User: How can a nanobody grip a site that mixes greasy side chains, exposed backbone and charges of both signs? The target is a prolyl 4-hydroxylase alpha subunit domain-containing protein from Mucorales.

Target: MPSTTSFDLFGDLSQEEQKDLDKRRHHLNKEVGEKISSLSSDPNQRTMAENRLVFSRARSKEMDKPGLHYQLLSQSECQHVLDTCRLETEWTTDRHSAFATTDIPIRNHDQLAFLEKLIKDRLFDELANHYGFNPTDLEFRDIFLVKYSANGQKGLRLHTDGCLFSLTLLISHEHDFQGGGTYYGSIDKVIHLKQGDAAYHAARVMHSGIDITQGERYILVGFVDTVDTIAKDKRANKQMLRN

Starting nanobody: EVQLVESGGGLVQPGGSLRLSCAASGRTDDIKLMAWYRQAPGKGRELVAGINEFDFALYADSVKGRFTISRDNAKNTLYLQMNSLRPEDTAVYYCAAGKRGGFSESSLSESNMDYWGQGTLVTVSS

The predicted pose of the binder on its target:
Amino acid sequence: MPSTTSFDLFGDLSQEEQKDLDKRRHHLNKEVGEKISSLSSDPNQRTMAENRLVFSRARSKEMDKPGLHYQLLSQSECQHVLDTCRLETEWTTDRHSAFATTDIPIRNHDQLAFLEKLIKDRLFDELANHYGFNPTDLEFRDIFLVKYSANGQKGLRLHTDGCLFSLTLLISHEHDFQGGGTYYGSIDKVIHLKQGDAAYHAARVMHSGIDITQGERYILVGFVDTVDTIAKDKRANKQMLRN
Amino acid sequence: EVQLVESGGGLVQPGGSLRLSCAASGRTDDIKLMAWYRQAPGKGRELVAGINEFDFALYADSVKGRFTISRDNAKNTLYLQMNSLRPEDTAVYYCAAGKRGGFSESSLSESNMDYWGQGTLVTVSS
């Protein structure tokens, strides 16, 4: 990983050290490229770790464009979620420390938990085919509702996500707010979804939630990763808590 | 209701070019996806190219680099520019439009298309 601009402000990295880093990076890139060329072209013939490796090297314009799925939820399904959101009192800002959102998880929510399986059933085959995975490689790391409000948190600054793929699904009717949309650096455009429509993207894509100027905007956000990575991270978290 | 009318088909020699048009009329505001499909004699209908409301395009492997899908929102018209035509491109070409579903080759299926044109014949023959 290249150094940040704040680290470079100290100016201590020598030309010899930079040359050594460049040589190691070049050698590693060649070894990974040779491994990838020896793998089957069929994701079903590769492990989820191999699929992740192939994906990490497939840096292309097509792979970094956001994908679209229209009417992932119906209007009536979105209305059910909105009705539940209006009664909800447990909105927090402390679940995601780096890029905090006003949100609630859905997994253990009696009225919302069904959405996780529903969305997996409707979308994960598409995600797997688009990005070169088996559907069984993928799982939600987290799935939650976000509230943006003209009188509260209006948007979210430019960032990437700490997962493999991210999903944004508009729950609100587009007439419930003004402004908004999601900016994606990979296409240098703002996408304005309609109620029930979803966009998904590789988590490495820089993106931002554009401020709303009136009303309230509810979205469902999903963070997707491979099953093995999610399991590894759970074990690491248990180790930290015990110590 | 949406009506789709194709035009621009005809007879062309191998290596030639044609431009197909699909005029859309009616309640077009709800259309999220448009696509060209084709059906050769004795074969099933297959996806050729698709375009969404953000002008993202996708193509079947058999036509990549030779065909270009585009649209003109002011005229509610979908286009397919076909270059370097081959005899195996001979087919009836259909314009289709949809209101829902995923935008990928596996998700952009016939069953997800809500409206269909009647087709225009393209014959590539010496």

Advisor: It has to cover the nonpolar surface while giving buried polar groups partners to replace water. All structures and binding effects discussed here are computed, not measured. At the start, the binder's CDR1 and CDR2 loops gather around target Tyr70, while CDR3 forms backbone hydrogen bonds with target Leu68 and Tyr70.

User: What does the binder substitution p.Leu33Ile do in CDR1?

Advisor: It gives a better predicted binder, which becomes the working design. Both isomers rest against target Tyr70, so the contacts don't explain the gain. Isoleucine branches nearer the backbone and may fit the ring more snugly.

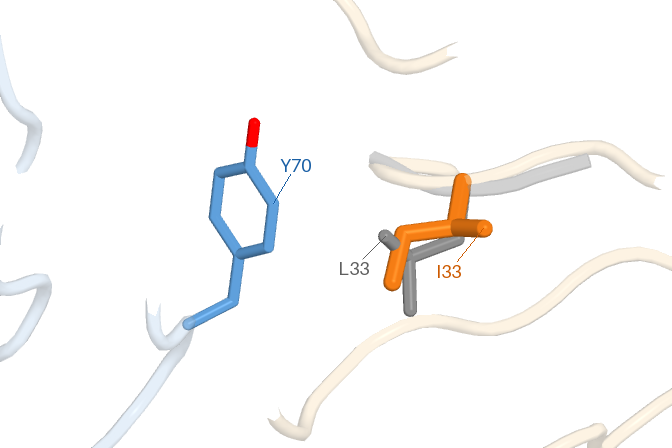
The p.Leu33Ile substitution, with the old side chain gray, the new one orange and target Tyr70 blue. Dashes in these pictures mark polar contacts in a single prediction; the text goes by what most predictions agree on, which may be fewer bonds.

User: What about p.Phe56Glu in CDR2?

Advisor: It is predicted to be strongly deleterious, so Phe56 stays. The ring covers target Pro66, Leu68, Ile187 and Ile191, whereas the glutamate variant has no reliable placement. This nonpolar patch probably cannot repay the cost of stripping water from a carboxylate.

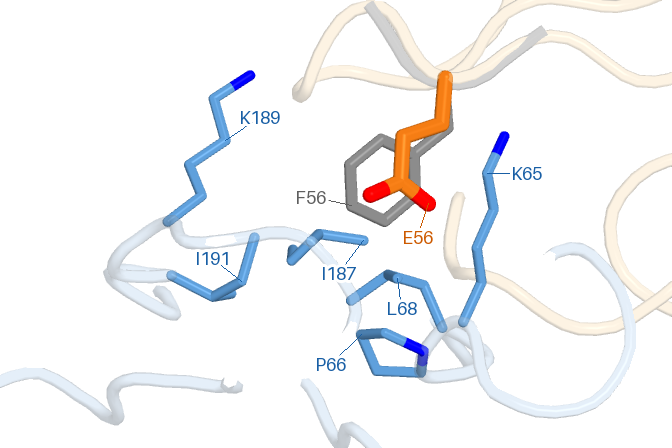
The p.Phe56Glu variant laid onto the earlier pose, with target Pro66, Leu68, Ile187 and Ile191.

User: And p.Gly101Ser in CDR3?

Advisor: This is a far poorer predicted binder and is dropped. Binder Gly101 pairs its backbone with that of target Tyr70; with serine, no convincing complex emerges. Such a close approach may leave no room for a side chain.

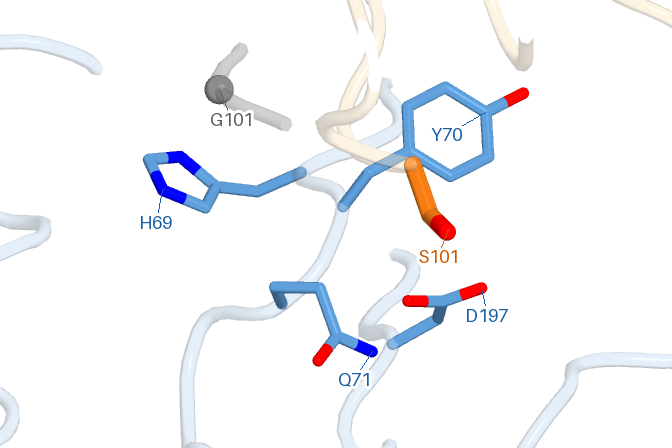
The p.Gly101Ser variant laid onto the earlier pose, with target His69, Tyr70 and Gln71.

User: How does p.Phe103His fare?

Advisor: It is predicted to be highly deleterious, and Phe103 remains. This CDR3 residue shares a backbone hydrogen bond with target Leu68. Histidine could in principle do likewise, yet the variant's position is uncertain, suggesting that the nonpolar ring matters too.

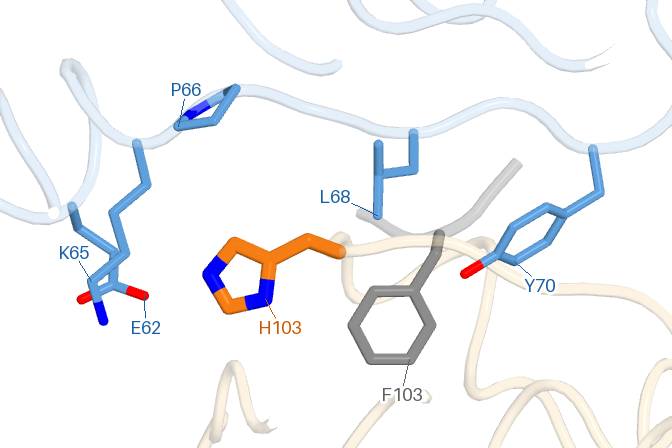
The p.Phe103His substitution with target Pro66, Leu68 and Tyr70.

User: What happens with p.Lys32Arg in CDR1?

Advisor: The result is a far better predicted binder and the new working design. Both residues lie against target Tyr70 and form a salt bridge with target Asp197. Arginine also leans on target Lys194 despite their like charges, perhaps because its flat guanidinium spreads the charge and offers more packing surface. Binder Glu53 also no longer sits close to the similarly negative target Asp197.

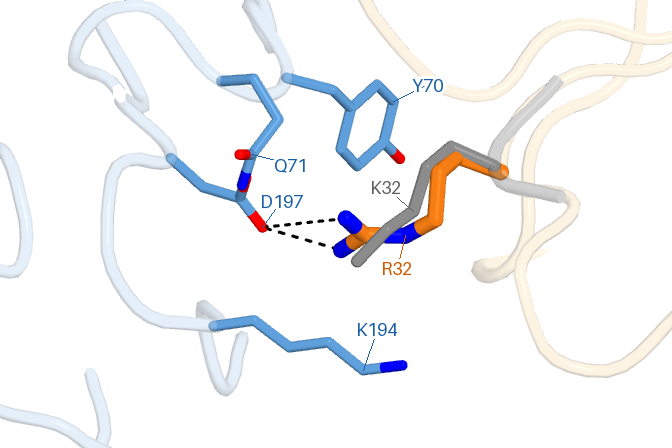
The p.Lys32Arg substitution with target Tyr70, Lys194 and Asp197.

User: And p.Arg32Leu at the same position?

Advisor: Leucine is predicted to be strongly deleterious, so arginine stays. The variant cannot be placed with confidence. A short, neutral side chain avoids repelling target Lys194 but cannot form the salt bridge to target Asp197, probably the greater loss.

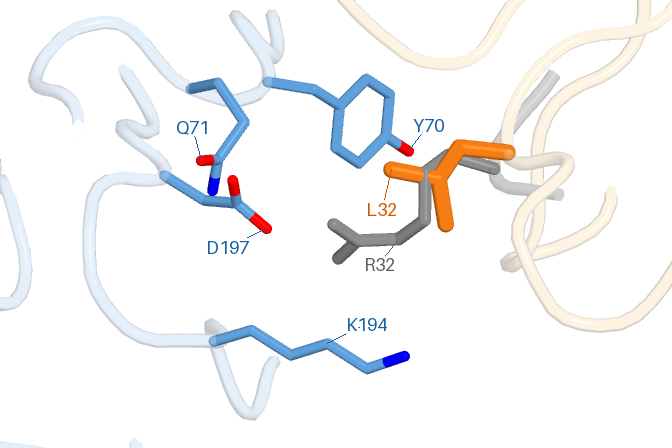
The p.Arg32Leu substitution with target Tyr70, Lys194 and Asp197.

User: What does p.Gly101Met do?

Advisor: It makes a much poorer predicted binder and is set aside. No dependable pose remains to support the backbone bond with target Tyr70. Since polar serine also fares badly, crowding or loop strain seems a likelier cause than polarity.

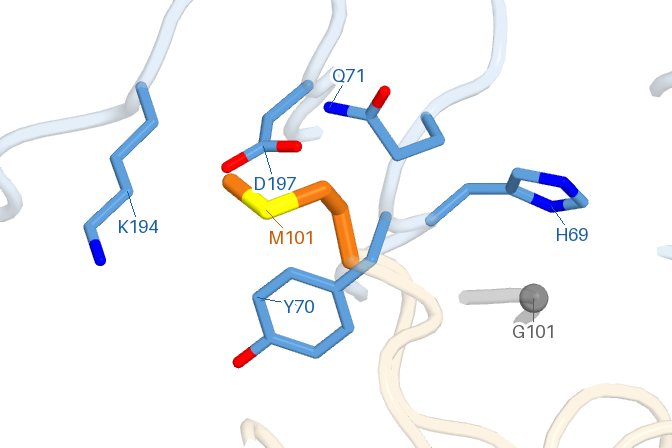
The p.Gly101Met variant laid onto the earlier pose, with target Tyr70, Gln71 and Asp197.

User: How about p.Arg32Phe?

Advisor: This step is predicted to be highly deleterious, and Arg32 is kept. Phenylalanine still touches target Tyr70 and Lys194, but the salt bridge to target Asp197 disappears. Elsewhere, binder Ser106 gains a hydrogen bond to target Asn129, and binder Ser104 leaves target His130. Packing apparently cannot replace the charge pair.

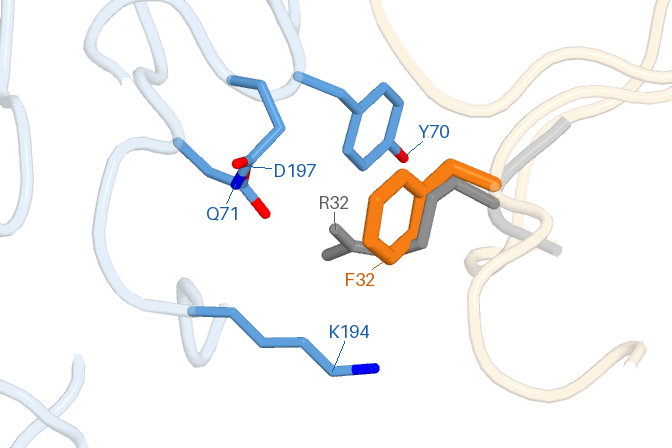
The p.Arg32Phe substitution with target Tyr70, Lys194 and Asp197.

User: And p.Gly101Pro?

Advisor: Proline yields a far poorer predicted binder, so glycine stays. Where glycine bonds to the backbone of target Tyr70, this variant has no trustworthy arrangement. Proline lacks an amide hydrogen and restricts the backbone, and either could disrupt the pairing.

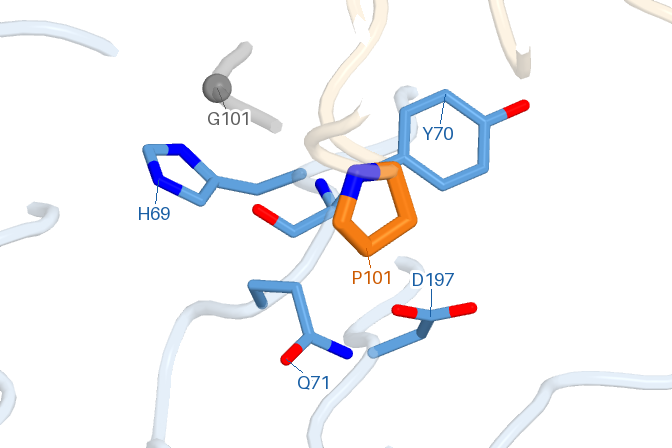
The p.Gly101Pro variant laid onto the earlier pose, with target His69, Tyr70 and Gln71.

User: What comes of p.Glu53Leu in CDR2?

Advisor: It is predicted to be beneficial and joins the working design. Both side chains contact target Tyr70, but leucine plausibly suits the ring better than a carboxylate does. Neighbouring contacts may help as well: binder Asp29 gains a backbone hydrogen bond to target Lys194, binder Arg32 adds packing against target Asp197, and binder Phe54 reaches target His192. Binder Ser104 loses touch with target His130.

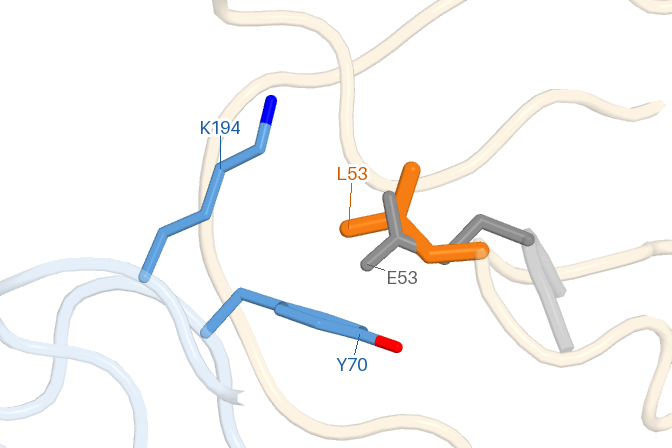
The p.Glu53Leu substitution with target Tyr70 and Lys194.

User: What does p.Arg32Lys do in this background?

Advisor: The reversion is a much poorer predicted binder and is discarded. Lysine keeps the contact with target Tyr70 and the salt bridge, but loses arginine's packing against target Lys194 and Asp197. Positive charge alone therefore seems insufficient.

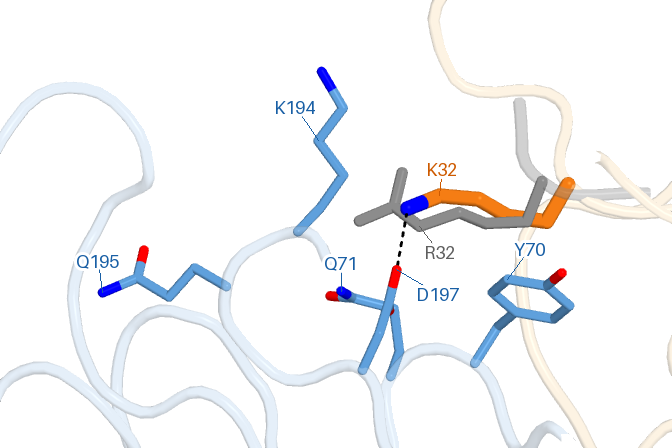
The p.Arg32Lys substitution with target Tyr70, Lys194 and Asp197.

User: And p.Phe103Leu?

Advisor: It is predicted to be strongly deleterious, so Phe103 stays. Leucine only grazes target Leu68 and Glu126, and the backbone bond is gone. Binder Leu53 gains a backbone hydrogen bond to target Tyr70, and binder Ser104 meets target Glu126. However, binder Asp29 loses its bond to target Lys194, and binder Arg32 its packing against target Lys194 and Asp197. The ring may help seat the whole interface.

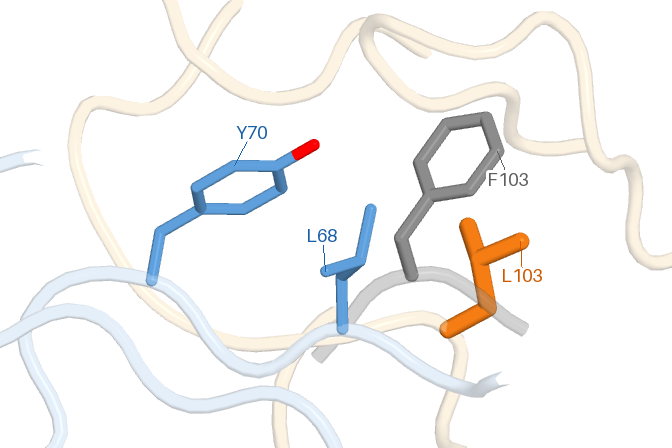
The p.Phe103Leu substitution with target Leu68 and Tyr70.

User: What about p.Gly102Ser, next door in CDR3?

Advisor: That gives a poorer predicted binder and is not kept. Glycine lightly brushes target Leu68, His69 and Glu126. Serine presses against that glutamate and hydrogen-bonds to it, while binder Ser107 loses contact with it. The new bond may not repay the cost of rearranging the loop.

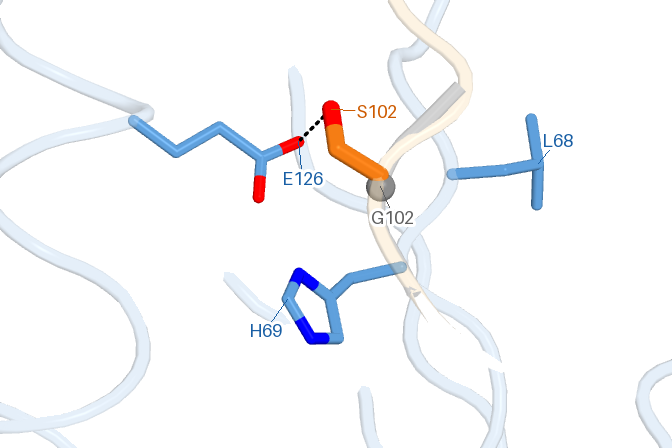
The p.Gly102Ser substitution with target Leu68, His69 and Glu126.

User: How does p.Phe56Trp compare?

Advisor: It is predicted to be roughly neutral, leaving the working design unchanged. Phenylalanine now covers target Pro66, Leu68 and Ile187, and tryptophan adds target Lys65 and Ile191. The patch seems to accept a larger aromatic ring without rewarding it.

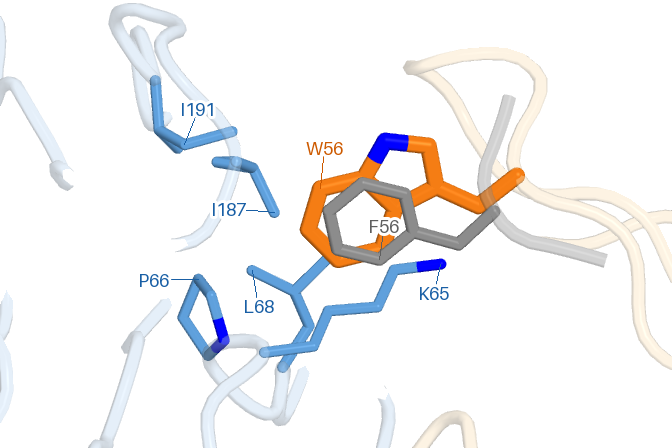
The p.Phe56Trp substitution with target Lys65, Pro66, Leu68, Ile187 and Ile191.

User: And p.Leu53Trp?

Advisor: This variant is a far poorer predicted binder, so Leu53 remains. Tryptophan retains the contact with target Tyr70 and adds target Lys194, so contacts alone don't explain the loss. Its bulk may fit awkwardly among the binder residues around the tyrosine.

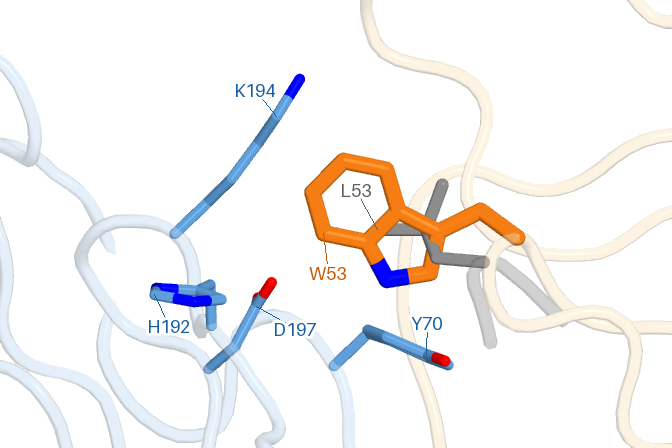
The p.Leu53Trp substitution with target Tyr70, His192 and Lys194.

User: What happens with p.Ile33Met?

Advisor: Methionine is predicted to be highly deleterious, and Ile33 stays. Isoleucine sits against target Tyr70, whereas methionine finds no consistent partner, and binder Ser107 parts from target Glu126. A flexible, unbranched chain probably supports the ring less well.

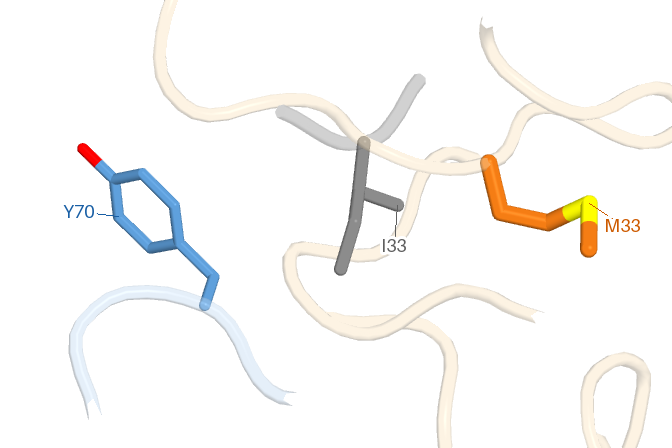
The p.Ile33Met substitution with target Tyr70.

User: What does p.Gly101Ser do with binder Arg32 and Leu53 present?

Advisor: It again gives a far poorer predicted binder and is dropped. Glycine's backbone bond to target Tyr70 gives way to an uncertain pose, so gains elsewhere do not appear to relax this constraint.

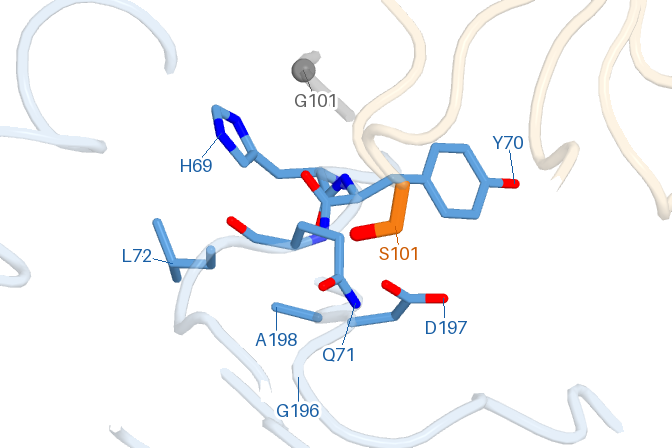
The p.Gly101Ser variant laid onto the earlier pose, with target Tyr70, Gln71 and Asp197.

User: Which design comes out best, and what does this target want?

Advisor: The best carries p.Lys32Arg + p.Leu33Ile + p.Glu53Leu. It is a far better predicted binder than the start, with a confidently modelled interface.

Final nanobody: EVQLVESGGGLVQPGGSLRLSCAASGRTDDIRIMAWYRQAPGKGRELVAGINLFDFALYADSVKGRFTISRDNAKNTLYLQMNSLRPEDTAVYYCAAGKRGGFSESSLSESNMDYWGQGTLVTVSS

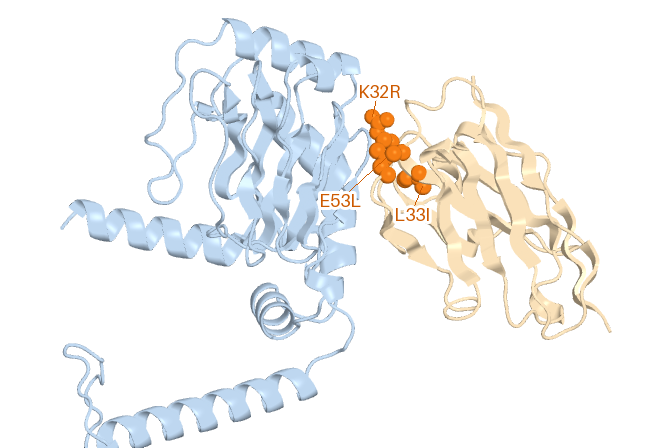
The whole final complex, with the target pale blue, the binder pale orange and the substituted side chains as orange spheres.

The predictions favor surrounding target Tyr70 with medium-sized, branched, nonpolar side chains: isoleucine at binder position 33 and leucine at 53, avoiding methionine at the first and glutamate or tryptophan at the second. At binder position 32 they favor arginine, which combines a salt bridge to target Asp197 with packing that lysine does not match. Binder position 56 is best kept aromatic, rather than acidic, over the patch around target Leu68 and Ile187.

In CDR3, the predictions favor preserving the backbone bonds to target Tyr70 and Leu68. That means keeping binder Phe103 rather than histidine or leucine, preferring glycine to serine at 102, and avoiding a side chain at 101.